Student: A tyrosine on one of the target's helices meets two helices of this minibinder at once. The target is a HEPN domain-containing protein from Chloroflexota, possibly just one domain of it.

Target sequence: MKENARFLLDKAQQAIGAAESLLRDGYRDFSAGRAYYAMFYTAEALLAEKELEFKKHVGVHRAFAEHYIKPRIFDKKYYQWLVATFNSRLVGDYAIRTEFDDDEVQGWIEQAKEFLNKAREFLENDPAGIREQSV

Starting binder, our first parent sequence: MKPIEEMTDAELEAAMREALEILRNGGPGAKRRAIMYFLNLYLEVEEETEEVDRLVSQFYDAVDEMDR

In silico complex, binder last:
């Protein structure tokens, strides 16, 4: 695993911890934001292992789909979760801030944990034998 | 209405254009549903023709503009 990928996985883990703390203290909107960033950092870590980085959220979303989802390396649900949590924080056409239900935010935290765990397992265990090398 | 998994690439492409129209012109709830609908259609496309690539680029441009 590349060093910057490991750093991003650690940031994702920290974001999950923050999301849990914020939800426990009743800060649903802030908690939802941290849950999204946990997924975003996880996607960035996967891309960083391929030496890819992007300035915009949509660049990360697009590249994650192209390199990990369309080739079926990761289940498409992880992409759906990333975009759904991003989508929930968008302030669209003069959008009114919507209060999130505790169950919704808890669900996003659980999704972020699953995605991070899957990405960490992928990058650490080299399930395709990539770590041993020579391709 | 047929399931997305049963659509041909031509049908997927037509539905992707419809979703883009909603993303550009719909209210906030419709836009959020259109984002998820477009992405699910794109995930089922088998061949990424020039037209599909153009639609996907337009999709991400539109989503990027919403994230300000």
């Amino acid at each position: 695993m590349k060093e910057n990928a490991r750093f991003l996985l650690d940031k994702a883990q920290q974001a999950i911890g923050a999301a849990e703390s914020l939800l426990r203290d009743g800060y649903r909107d802030f908690s939802a934001g941290r849950a999204y960033y946990a997924m975003f950092y996880t996607a960035e870590a996967l891309l960083a292992e391929k030496e890819l980085e992007f300035k915009k959220h949509v660049g990360v979303h697009r590249a994650f789909a192209e390199h990990y989802i369309k080739p079926r390396i990761f289940d498409k649900k992880y992409y759906q979760w990333l975009v759904a949590t991003f989508n929930s924080r968008l302030v669209g056409d003069y959008a009114i801030r919507t209060e999130f239900d505790d169950d919704e935010v808890q669900g996003w935290i659980e999704q972020a944990k699953e995605f991070l765990n899957k990405a960490r397992e992928f990058l650490e265990n080299d399930p395709a034998g990539i770590r041993e090398q020579s391709v | 209405m047929k399931p997305i998994e049963e659509m041909t690439d031509a049908e997927l492409e037509a539905a992707m254009r419809e979703a883009l129209e909603i993303l550009r012109n719909g209210g906030p709830g419709a836009k959020r549903r259109a984002i998820m609908y477009f992405l699910n259609l794109y995930l089922e496309v088998e061949e990424e023709t020039e037209e599909v690539d153009r639609l996907v680029s337009q999709f991400y441009d539109a989503v990027d503009e919403m994230d300000r």

How does the binder sit?

Tutor: Its second helix lies along the target's Q80, V83 and N87, its third runs past the target's R62, V58 and F86, and both reach that tyrosine, Y79. All the structures and binding changes we discuss are computed, not measured.

Student: What does K31Q+D67E do to the binder's affinity?

Tutor: It lowers predicted affinity sharply. In the parent, K31 on helix 2 forms a salt bridge with the target's D93, while D67 on helix 3 pairs with the target's R89 and rests against F86 and L90. Glutamine removes one charge and glutamate pushes the other farther out. The mutant has no reliable placement, so either could be responsible.

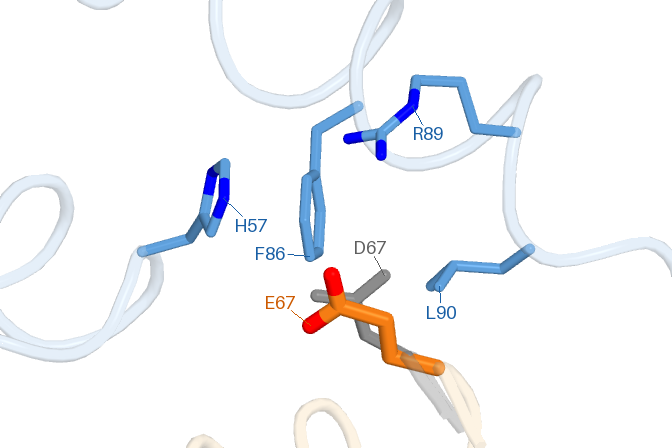
D67E near the target's F86, R89 and L90, with the old side chain gray, the new one orange and target residues blue. The close-ups each come from a single predicted structure, whose polar contacts are dashed; the text goes by what most predictions agree on, which may be fewer bonds.

Student: Tell me whether R32K+Y60W gains or loses affinity.

Tutor: It is predicted to lose affinity. On helix 2, lysine keeps R32's backbone hydrogen bond with the target's N87 but not the packing. On helix 3, tryptophan still covers the target's V58 and R62 and adds H61, but loses Y60's hydrogen bond to the target's Y79. The binder's V63 also leaves V58. Both mutations give something up.

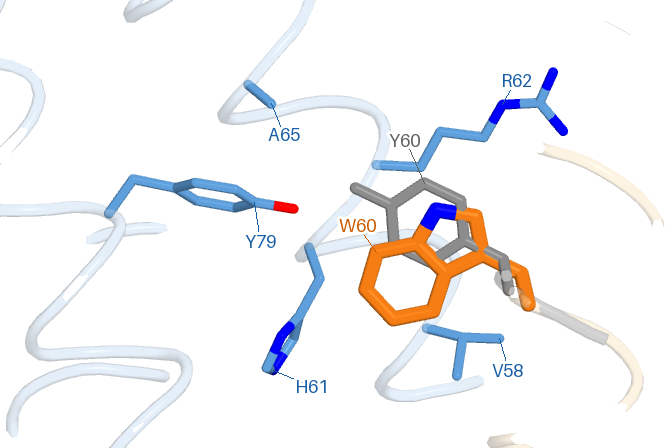
Y60W with the target's V58, H61, R62 and Y79.

Student: Does I35T+S57K lose affinity?

Tutor: Yes, heavily, according to the prediction, and no dependable complex emerges. The parent's I35, on helix 2, leans on the target's N87, and its S57, on helix 3, hydrogen-bonds to the target's R62. Threonine offers less nonpolar surface, and lysine brings positive charge toward an arginine. This mutant cannot separate those effects.

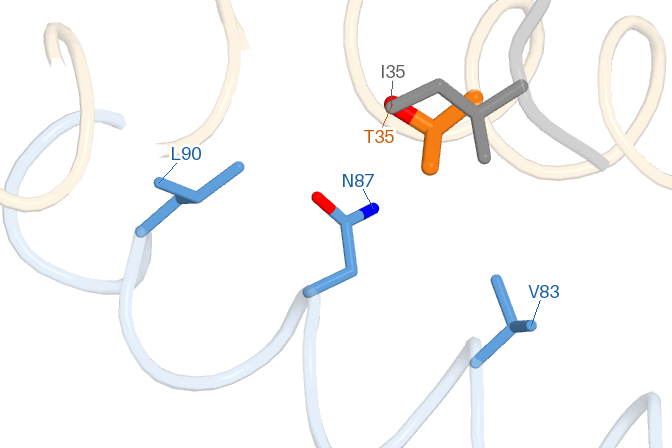
I35T beside the target's V83, N87 and L90.

Student: If we introduce K31L+Y60L, should we expect improvement?

Tutor: No, expect a steep decline. Leucine can make neither K31's salt bridge to the target's D93 nor Y60's hydrogen bond to its Y79. The docking becomes too uncertain to show what either leucine touches.

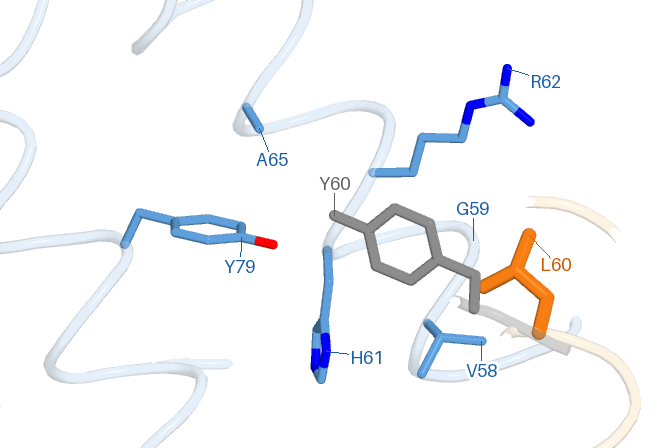
Y60L among the target's V58, H61, R62 and Y79.

Student: After E44I+D67E, does the binder bind more or less avidly?

Tutor: Far less avidly in the model, with no trustworthy arrangement. E44, at the end of helix 2, pairs with the target's K76, which isoleucine cannot do. Both mutants carrying D67E fare badly, so the longer acid may fit poorly by the target's R89, but each also removes another salt bridge.

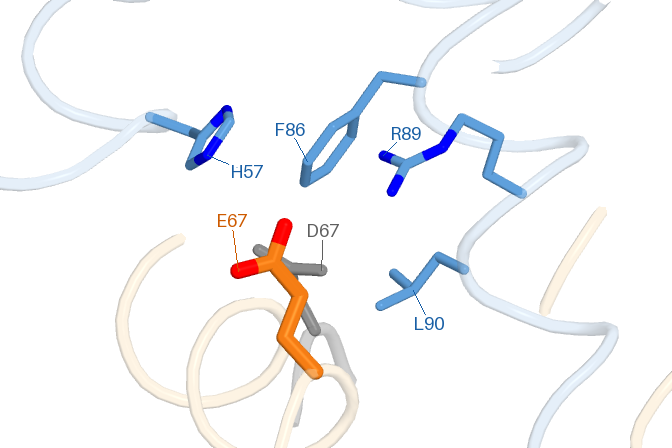
D67E next to the target's H57, F86, R89 and L90.

Student: Does Y60F make this a weaker binder?

Tutor: Yes, much weaker, as predicted. Phenylalanine keeps the ring against the target's V58 and R62, but the hydrogen bond to Y79 disappears, and the binder's L43 loses contact with the target's K76. Only a hydroxyl is removed, which suggests that this bond helps hold the binder in position.

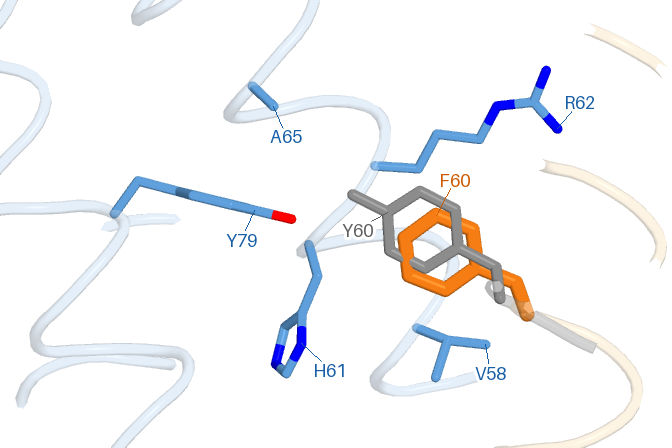
Y60F with the target's V58, R62 and Y79.

Student: What does S57K alone do to affinity?

Tutor: It cuts predicted affinity severely and leaves the binding mode unresolved. A small hydrogen-bonding partner for the target's R62 becomes a long chain of like charge, so repulsion or crowding is plausible. This could account for the I35T+S57K result, leaving the effect of I35T unknown.

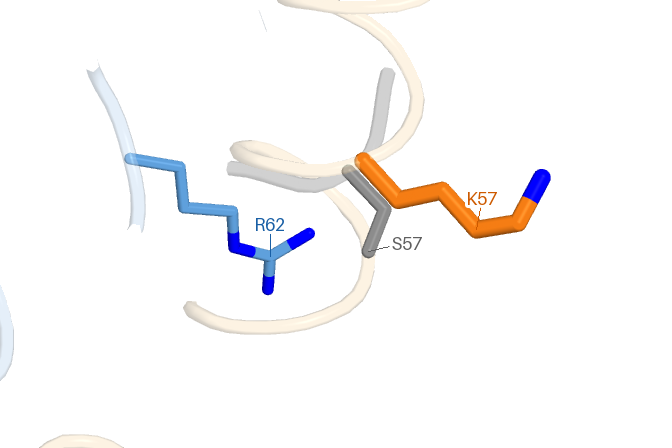
S57K beside the target's R62.

Student: Does L43R gain or lose affinity?

Tutor: It loses a great deal of computed affinity. L43, late in helix 2, nestles against the target's Y79 and K76, whose side-chain stem is nonpolar. The mutant has no convincing placement. I infer that a positive charge is unwelcome so near the target's K70 and K76.

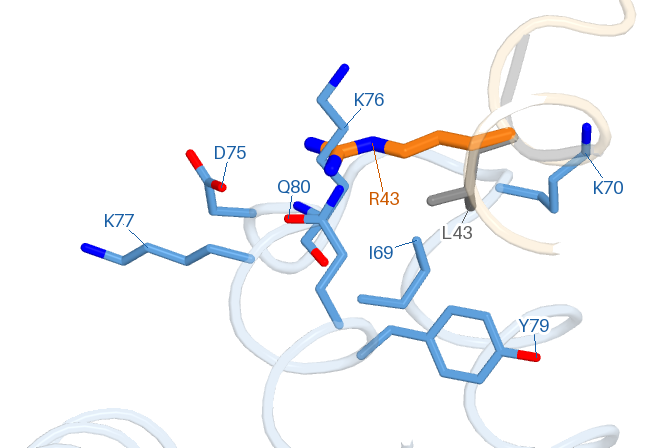
L43R laid onto the parent's pose, near the target's K70, K76, Y79 and Q80.

Student: Does V63A lose affinity?

Tutor: Yes, the predicted loss is large, and the model cannot settle on a complex. V63, on helix 3, touches the target's hydrophobic V58 and F86. Alanine is probably too short to fill that space.

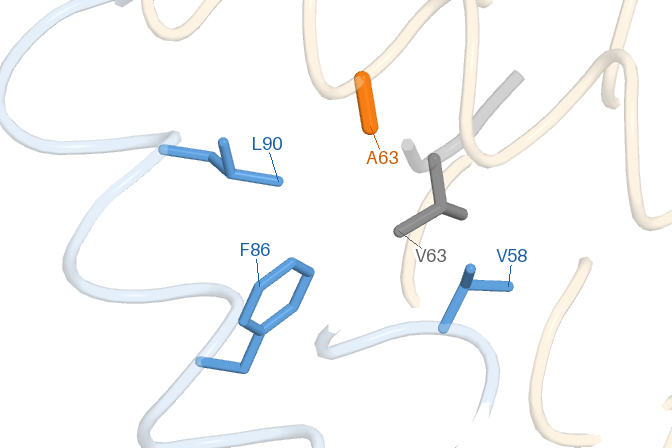
V63A facing the target's V58, F86 and L90.

Student: Should we expect E48Q+V56E to improve the binder?

Tutor: No, expect a decline. In the loop after helix 2, glutamine gives up E48's salt bridge with the target's K70 and only brushes it. On helix 3, V56 hardly reaches the target's R62, whereas glutamate lies against it and forms a salt bridge. The binder's K31 and M66 also pick up the target's Y94. Apparently these gains don't repay the loss, though either mutation could be the costly one.

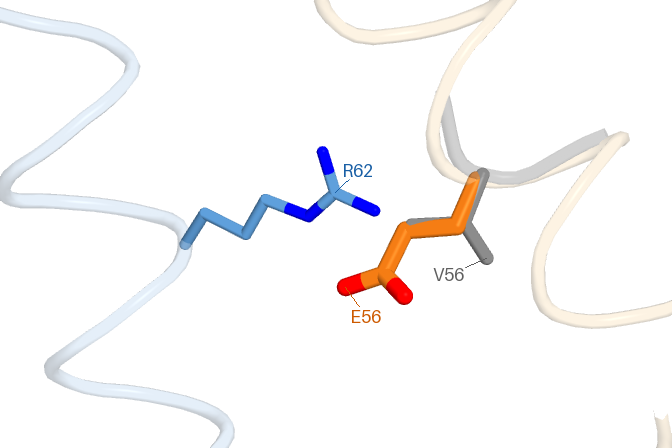
V56E beside the target's R62.

Student: After L39I, is binding more or less avid?

Tutor: Far more avid in the prediction, so this becomes the parent sequence. In the middle of helix 2, isoleucine meets the same target residues as leucine: Y79, Q80 and V83. The contacts therefore don't explain the gain. Perhaps branching closer to the backbone fits this surface more snugly.

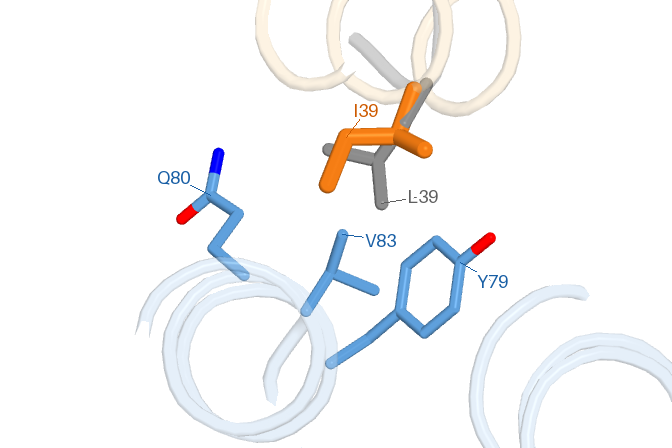
L39I against the target's Y79, Q80 and V83.

Student: Does V56I make the new parent a weaker binder?

Tutor: Yes, it is predicted to be weaker. Isoleucine makes real contact with the target's R62, which valine only grazes, but the binder shifts. Its Y42, L43 and E48 gain contacts with the target's Y79, I69 and R62, respectively, while its R32 and I35 let go of the target's N87. The local gain seems to cost the hold at the other end of the site.

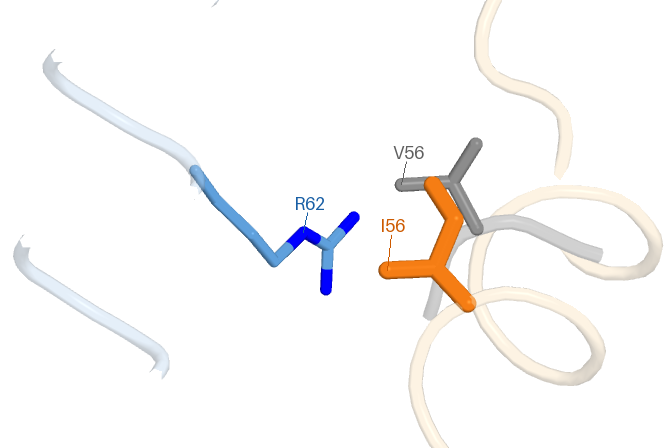
V56I next to the target's R62.

Student: What does S57D do to affinity?

Tutor: It lowers the computed affinity. Aspartate might seem a natural partner for the target's R62, yet it scarcely reaches it, and serine's hydrogen bond is gone. The binder moves much as with V56I, gaining contacts at the target's Y79, I69 and R62 and releasing N87. Opposite charges presumably help only when the geometry suits them.

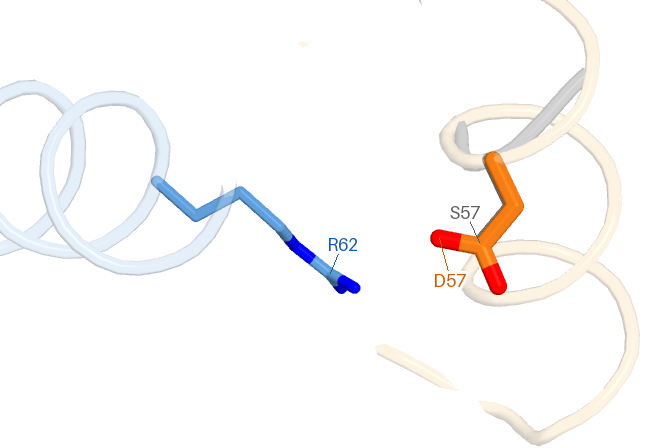
S57D by the target's R62, with the parent laid onto the mutant's pose.

Student: Tell me whether L43I+M66L gains or loses affinity.

Tutor: It gains predicted affinity and becomes the parent sequence, keeping L39I. Like L43 in the outgoing parent, I43 lies against the target's K76, Y79 and Q80, and it adds a backbone hydrogen bond with K70. On helix 3, leucine nearly gives up M66's contact with the target's L90. The new bond is an appealing explanation, but neither mutation is isolated.

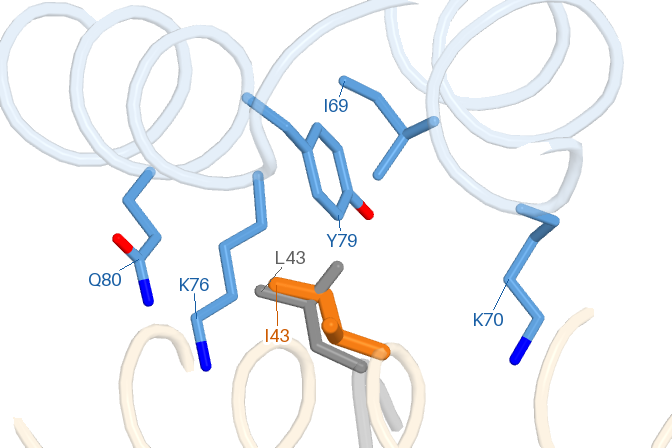
L43I among the target's K70, K76, Y79 and Q80.

Student: Does R32K+L41A lose affinity?

Tutor: Yes, it is modelled as weaker. Lysine keeps both of R32's interactions with the target's N87 and adds V91, and the binder's V56 gains the target's R62. Position 41, on helix 2, has no consistent target contact before or after. The contacts leave the decline unexplained; alanine might support the binder's own fold less well, or arginine might simply fit better.

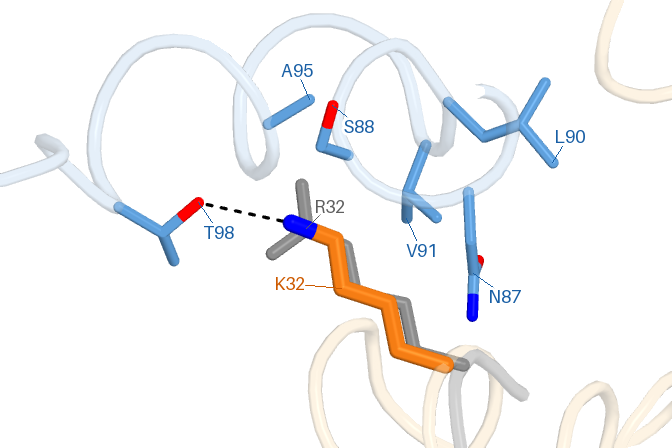
R32K near the target's N87, L90 and V91.

Student: If we introduce Y60E+V63F, should we expect improvement?

Tutor: No, expect a large decline. Glutamate stays against the target's V58 and R62 and forms a salt bridge with the latter, but loses H61 and the hydrogen bond to Y79. Phenylalanine extends V63's reach from the target's V58 and F86 to V83 and L90. Meanwhile the binder's I43 loses the target's K70 and Q80, and its S57 loses the bond to R62. The missing tyrosine fits what Y60F suggests, though extra bulk at 63 may also hurt.

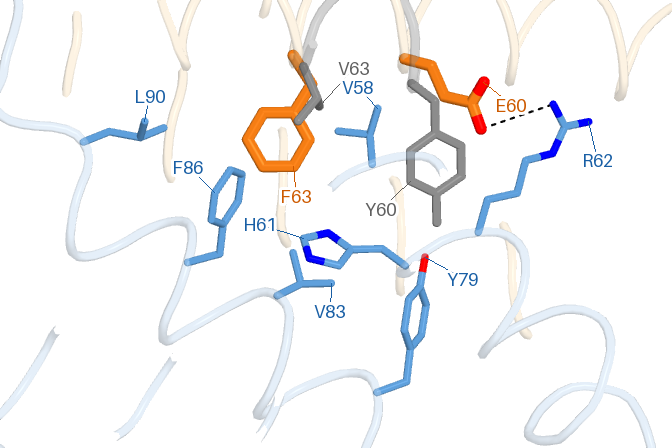
Y60E+V63F with the target's V58, R62, Y79, V83 and F86.

Student: After R32S+I39F, does it bind more or less avidly?

Tutor: Much less avidly, the prediction suggests. Serine keeps the backbone bond with the target's N87 and trades arginine's packing for another hydrogen bond. Phenylalanine retains the target's Y79 and V83 but not Q80. The binder's I43 also loses K70 and Q80, and its E48 no longer lies against K70, although its D53 and V56 gain the target's R62. The ring may wedge helix 2 away, but R32S could contribute.

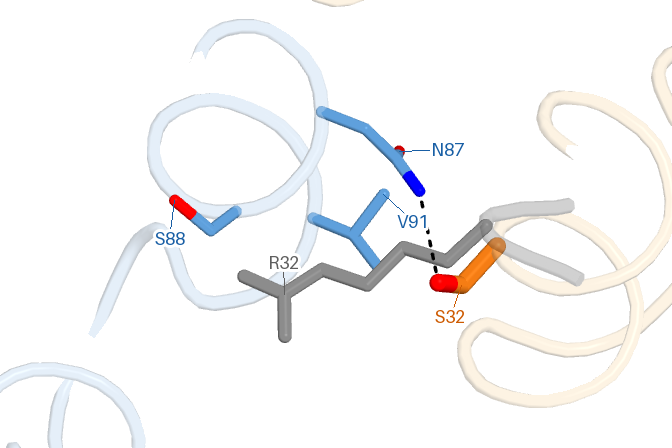
R32S beside the target's N87, S88 and V91.

Student: Does I43K+S57E make this a weaker binder?

Tutor: Yes, far weaker in the model, with no credible docking. Lysine puts positive charge where I43 meets the target's K70, K76, Y79 and Q80, echoing L43R. Glutamate replaces the serine bonded to the target's R62, where lysine and aspartate also fare poorly. Either could suffice.

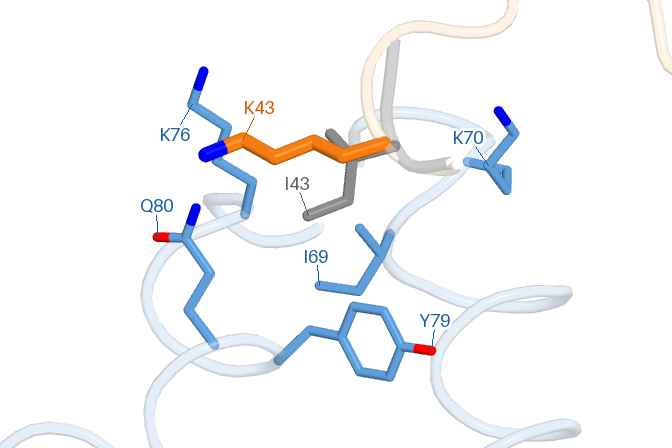
I43K laid onto the parent's pose, near the target's K70, K76 and Y79.

Student: What does D64E+L66R do to affinity?

Tutor: It lowers predicted affinity greatly. On helix 3, D64 touches the target's K56 and V58 and forms a salt bridge with K56; glutamate ends up against F86 and L90 instead. Arginine loses even L66's faint contact with L90. The whole binder shifts, gaining contacts at the target's Y79, I69 and R62, while its R32 leaves N87 and its M36 leaves V83. The short aspartate may help fix the alignment, but the arginine could also disturb it.

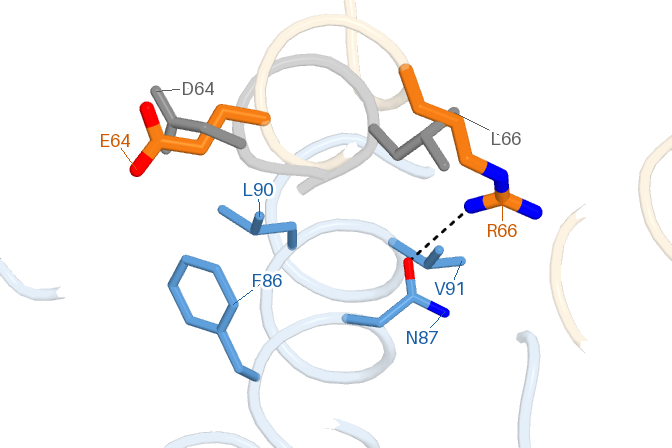
D64E+L66R near the target's F86, N87, L90 and V91, with the parent laid onto the mutant's pose.

Student: Which design comes out best overall?

Tutor: The one carrying L39I+L43I+M66L. Its interface is confidently modelled, and its predicted binding is far better than the starting design's.

Final sequence: MKPIEEMTDAELEAAMREALEILRNGGPGAKRRAIMYFINLYIEVEEETEEVDRLVSQFYDAVDELDR

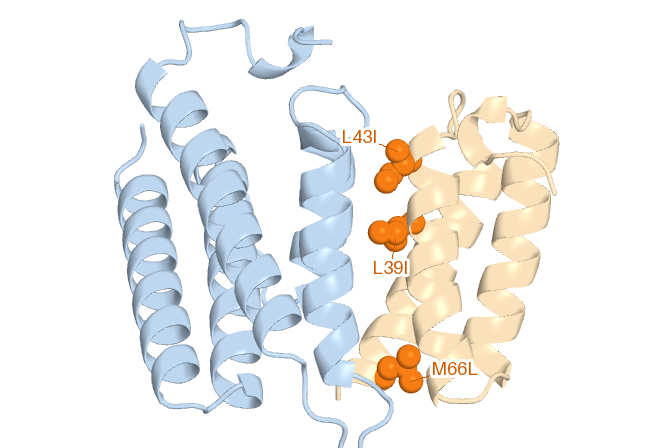
The whole final complex, with the target pale blue, the binder pale orange and side chains that differ from the start as orange spheres.

Student: So what does this target want from a binder?

Tutor: The predictions favor compact hydrophobic side chains around the target's Y79, Q80 and V83: isoleucine at binder position 39, the best-supported gain, and at 43, whose gain comes together with M66L. On helix 3 they favor tyrosine at 60 for its bond to Y79, serine at 57 for R62, and valine at 63 against V58 and F86.

Around that center, the favored design keeps acidic E44, E48, D64 and D67 opposite the target's K76, K70, K56 and R89, and holds N87 with R32 and I35. The evidence for these is less direct, since they change only in paired mutations.

The predictions argue against positive charge at 43, either charge at 57, removing the hydroxyl at 60, shrinking 63, and enlarging 56 to reach R62. Be wary of aromatic bulk at 39 or 63 as well. New contacts repeatedly accompany weaker predicted binding here, so judge each one by what the rest of the interface gives up.